The target is cyclic pyranopterin monophosphate synthase.

Target sequence: MVDVSGKPSTAREAVARGHIAFTPDALRQVRGGGLKKGDPFETARLAGIMAVKHTAALIPLCHPLPISHADVRITPASDGYDIEARVRTTASTGVEMEALTAVSVAALTVYDMVKAIDKGMVIGEIRLIEKTGGKSGPWKRSR

Starting binder sequence: SIERFMTPDEQRDLARALADLVERWRRARAADGDIDPDDPPEDVAEALRAVARALNRIAERLGRQ

All structures and binding outcomes described here are computed predictions rather than experimental measurements.

The first mutant, p.Ile58Lys in helix 2 of the binder, is predicted to be strongly deleterious relative to the starting design. Ile58 rests against target Leu108, whereas the lysine mutant cannot be placed reliably on the target. The likely cause is the cost of putting a charge into a hydrophobic contact. The starting design remains the reference, the best design so far and the background for the next mutation.

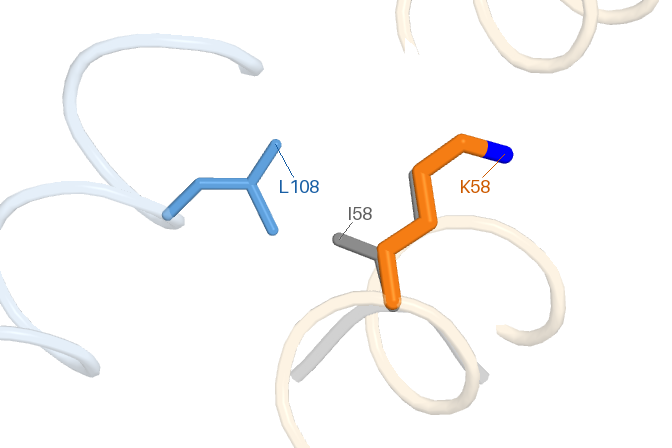
Binder mutation p.Ile58Lys beside target Leu108, with the old side chain in gray, the new one in orange and the target in blue. In every panel, a dashed line is a polar contact in that particular model; the text counts only contacts that most of the models share.

With p.Leu18Val in helix 1, predicted affinity falls sharply. Leu18 packs against target Met97, but with valine no dependable binding arrangement emerges. Although also hydrophobic, valine is shorter and branches close to the backbone, so it may both fall short of the target and suit the helix less well. Leucine stays.

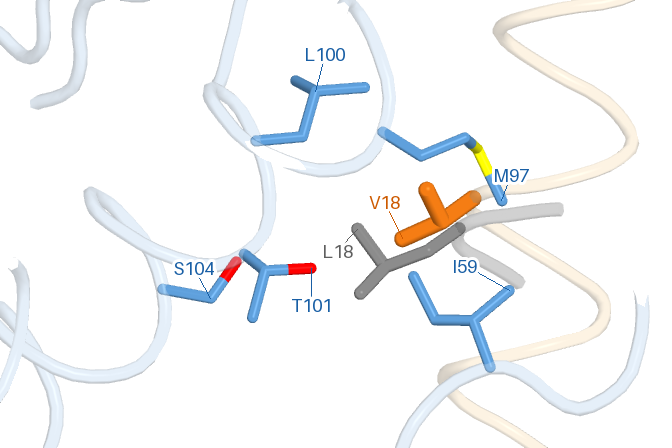
The p.Leu18Val site with target Ile59, Met97, Leu100, Thr101 and Ser104.

The mutation p.Phe5Leu, in the binder's N-terminal loop, is predicted to strengthen binding greatly. Phenylalanine only grazes target Leu108 and Thr109, while leucine settles against target Leu108 and Asp112. A smaller, more adaptable side chain apparently fits this helical surface better than a rigid ring. This mutant becomes the reference.

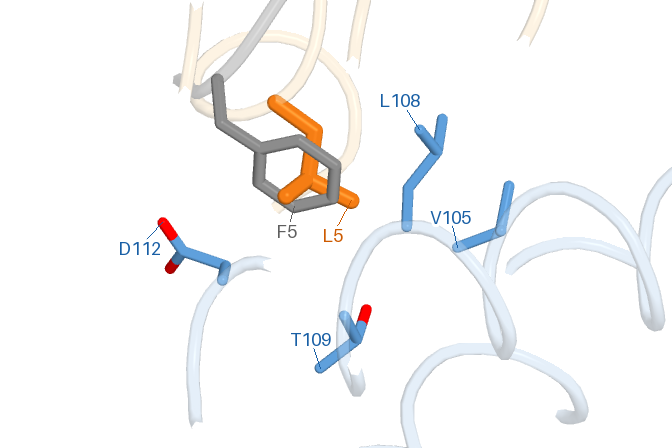
The p.Phe5Leu site with target Val105, Leu108, Thr109 and Asp112.

In helix 1, p.Arg29Pro is predicted to be damaging. Arg29 forms a salt bridge with target Glu130, and proline makes no lasting contact. Binder Trp25 gains packing against target Lys131, and binder Asp34 no longer lies against the like-charged target Glu130. The lost salt bridge and proline's tendency to disrupt helices probably outweigh these changes, and Arg29 is retained.

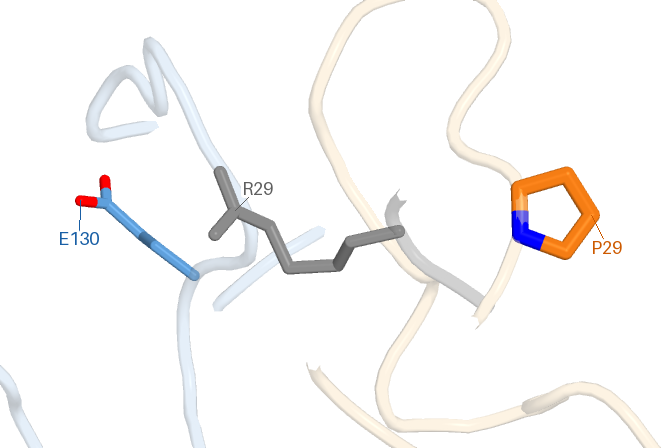
The p.Arg29Pro site with target Glu130.

Predicted affinity rises with p.Leu48Asn in helix 2. Leucine lies against target Arg127, whereas asparagine contacts both Arg127 and Glu125 of the target. A polar amide plausibly suits these charged neighbors better than a hydrocarbon does, although no specific hydrogen bond is evident. The mutation joins p.Phe5Leu in the reference.

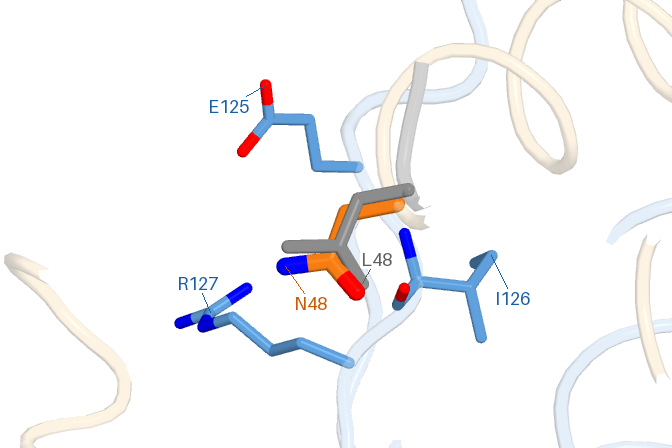
The p.Leu48Asn site with target Glu125, Ile126 and Arg127.

Further along helix 2, p.Ala59Leu is predicted to be neutral. Both residues pack against target Tyr111 and hydrogen bond to it through their backbone, and leucine also reaches target Ile123. Nearby, the backbone of binder Gly63 gains a hydrogen bond to target Tyr111, while that of binder Leu62 loses its bond to target Lys115. The gains and loss may offset each other, and the reference keeps alanine.

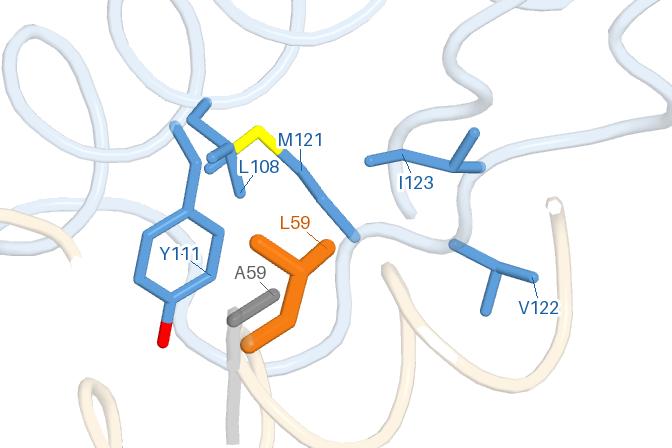
The p.Ala59Leu site with target Leu108, Tyr111, Met121, Val122 and Ile123.

The p.Gly33His mutant, altered in the loop between the binder's helices, ranks about level with the reference. Glycine has no consistent contact with the target, and histidine merely brushes target Glu130, presumably too lightly to matter. It is not carried forward.

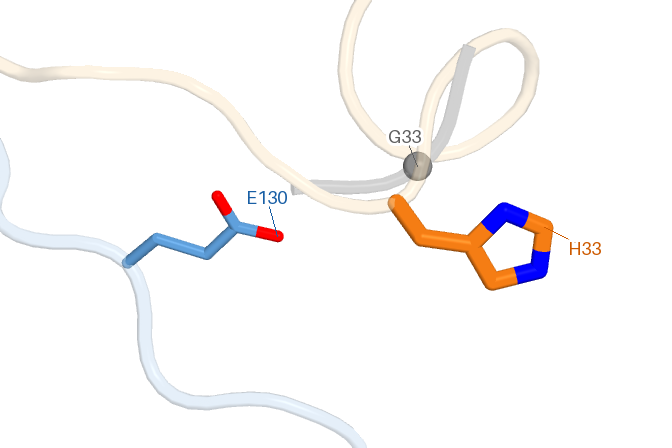
The p.Gly33His site with target Glu130.

An aromatic exchange in helix 1, p.Trp25Tyr, is predicted to be tolerated, without benefit. Tryptophan lies against target Glu96 and Leu128. Tyrosine keeps the Leu128 contact, gives up Glu96 and hydrogen bonds to target Glu130. This looks like an even trade of packing for a polar interaction, and Trp25 stays.

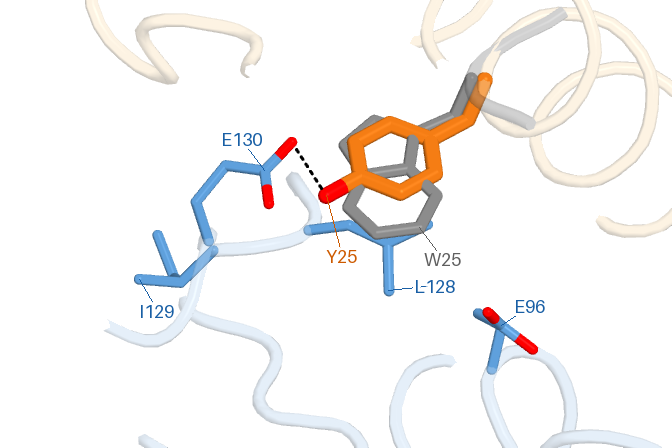
The p.Trp25Tyr site with target Glu96, Leu128, Ile129 and Glu130.

Back in the N-terminal loop, p.Met6Phe leaves predicted affinity essentially unchanged. Methionine spans target Leu58 and Leu108, while phenylalanine retains only Leu108. Binder Ile2 gains contact with target Met50 and binder Gln11 hydrogen bonds to the backbone of target Ala57, but binder Leu5 loses target Asp112. The region seems to accommodate the ring by redistributing its contacts. The reference keeps Met6.

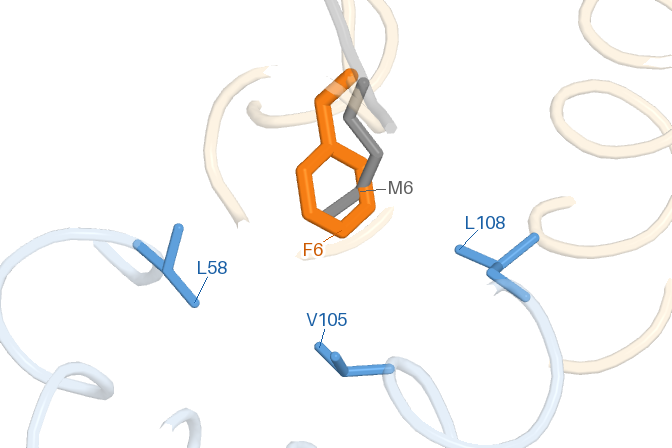
The p.Met6Phe site with target Leu58, Val105 and Leu108.

In the same loop, p.Ile2Leu is predicted to be neutral. Isoleucine contacts target Ala51, Leu58 and Val105, of which leucine keeps only Val105. Elsewhere, binder Arg29 comes near the like-charged target Lys135. These changes look unfavorable, so the contacts do not explain the outcome. Ile2 is retained.

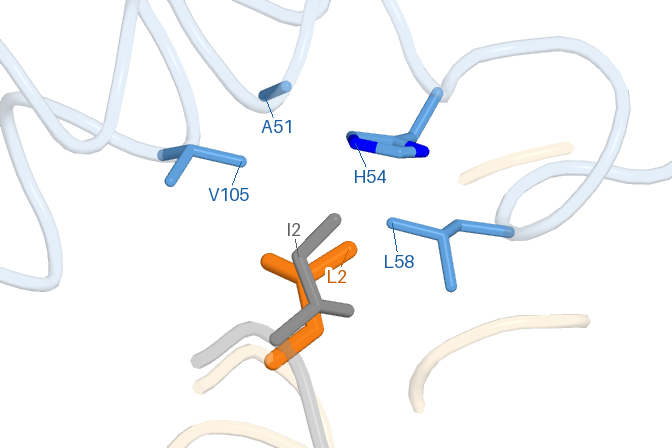
The p.Ile2Leu site with target Ala51, His54, Leu58 and Val105.

The mutation p.Pro37Glu, in the connecting loop, ranks neither better nor worse. Glutamate rests against target Ile129 as proline does, suggesting that this contact does not depend on proline's rigid ring. The reference is unchanged.

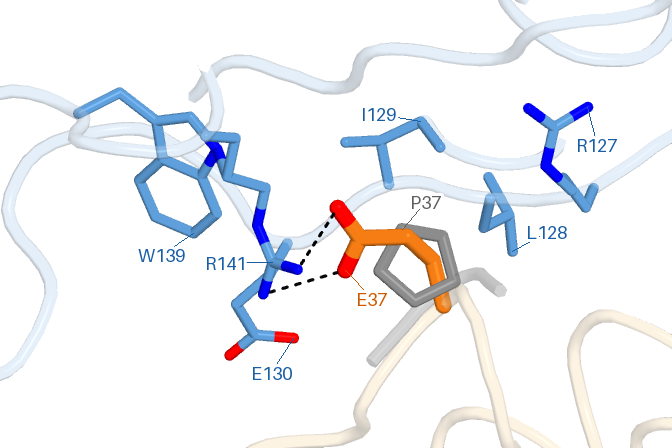
The p.Pro37Glu site with target Ile129 and neighbors including Arg127, Trp139 and Arg141.

Predicted affinity holds steady with p.Ala52Asn in helix 2. Alanine only skims target Ile123, Gly124 and Glu125. Asparagine packs against target Gly124 and hydrogen bonds to the backbone of target Ile126. The new bond may only repay the cost of stripping water from the amide, and the mutation is not kept.

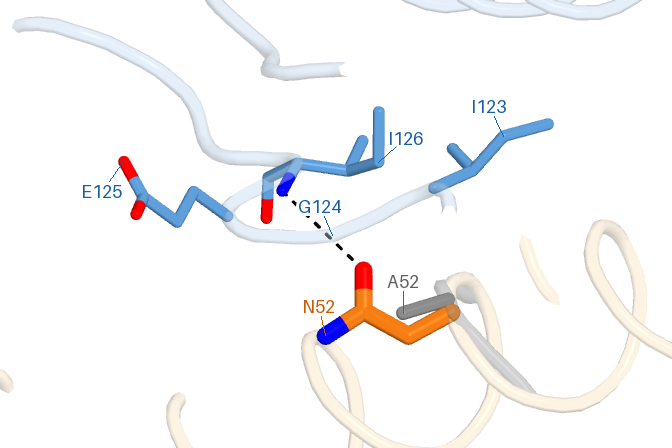
The p.Ala52Asn site with target Ile123, Gly124, Glu125 and Ile126.

In helix 1, p.Leu14Gln is predicted to weaken binding severely. Leu14 makes only glancing contact with target Ser104, yet the glutamine mutant has no trustworthy placement on the target. So slight a contact does not account for the loss. Leucine may instead support the binder's own hydrophobic core or shield the interface from water, and it stays in the reference.

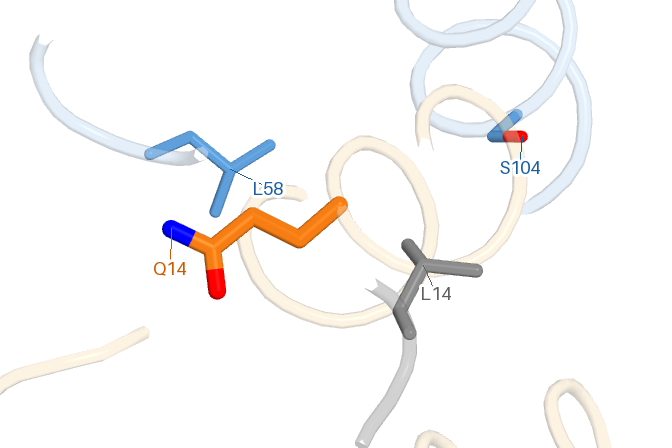
The p.Leu14Gln mutant superimposed on the reference pose, with target Leu58 and Ser104.

The helix 2 mutation p.Ala54Val is predicted to be tolerated, with no gain. Neither residue engages the target consistently, so the added bulk probably falls outside the interface. Alanine is retained.

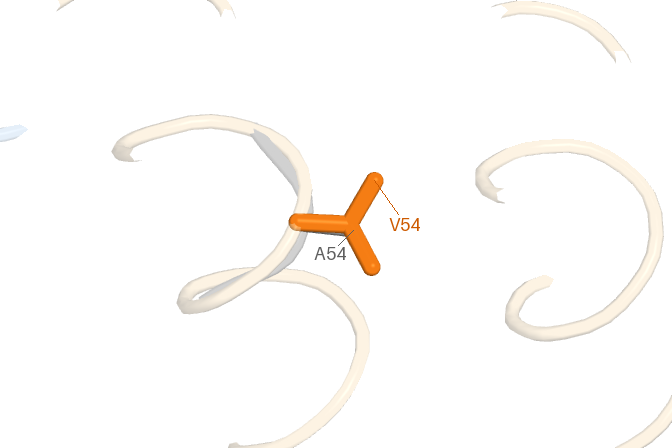
The p.Ala54Val site, with no target residue near enough to be shown.

With p.Arg26Thr in helix 1, the design ranks about the same as the reference. Arginine forms a salt bridge with target Glu96, whereas threonine has no stable partner on the target. This ion pair may contribute little, as is common when water competes for the charges. Arg26 remains.

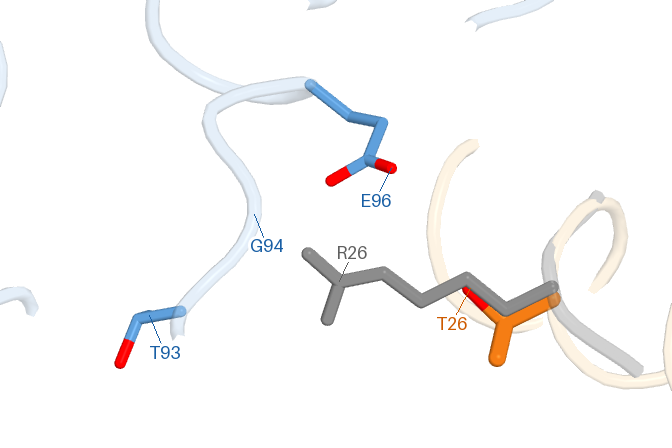
The p.Arg26Thr site with target Thr93, Gly94 and Glu96.

In helix 2, p.Val51Ile is predicted to be neutral. Both side chains pack against target Ile126. New contacts appear between binder Ala19 and target Met97, binder Leu21 and target Leu128, and binder Asn48 and target Ile126, yet they bring no predicted advantage. Valine may already fill the site adequately, and it is kept.

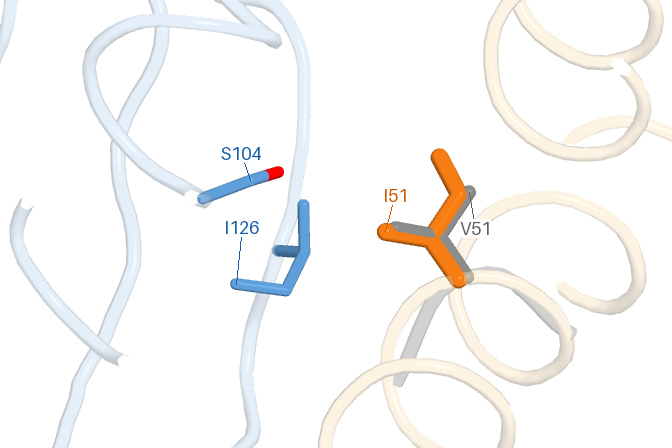
The p.Val51Ile site with target Ser104 and Ile126.

The best design overall is p.Phe5Leu/p.Leu48Asn, which ranks far better than the starting binder and has a confidently predicted interface.

Final binder sequence: SIERLMTPDEQRDLARALADLVERWRRARAADGDIDPDDPPEDVAEANRAVARALNRIAERLGRQ

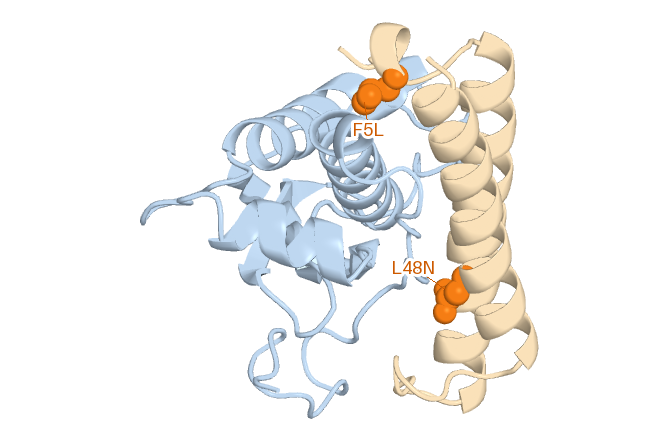
The whole final complex, with the target in pale blue, the binder in pale orange and the side chains of binder Leu5 and Asn48 as orange spheres.

The predictions favor a binder that covers the target's hydrophobic helical surface with well-fitted aliphatic side chains. Binder Leu5, Met6, Leu55 and Ile58 gather around target Leu108, while binder Leu18 meets target Met97 and Leu100. Shape matters along with hydrophobicity: leucine is strongly preferred to phenylalanine at binder position 5 and to valine at position 18. Position 14 also favors leucine over glutamine, despite little direct contact.

Beside the target's charged loop residues, the predictions favor polar partners, with binder Asn48 against target Glu125 and Arg127, and binder Arg29 paired with target Glu130. Binder Asn56 hydrogen bonds to the backbone of target Ile123, although its contribution, like that of Leu55, is untested. Binder positions 2, 6, 25, 26, 33, 37, 51, 52, 54 and 59 accept the substitutions tried without improving, so an added contact alone does not ensure higher predicted affinity. The changes to avoid in the binder are a charge such as lysine at position 58, a polar amide at 14, a shorter, β-branched side chain at 18 and proline at 29.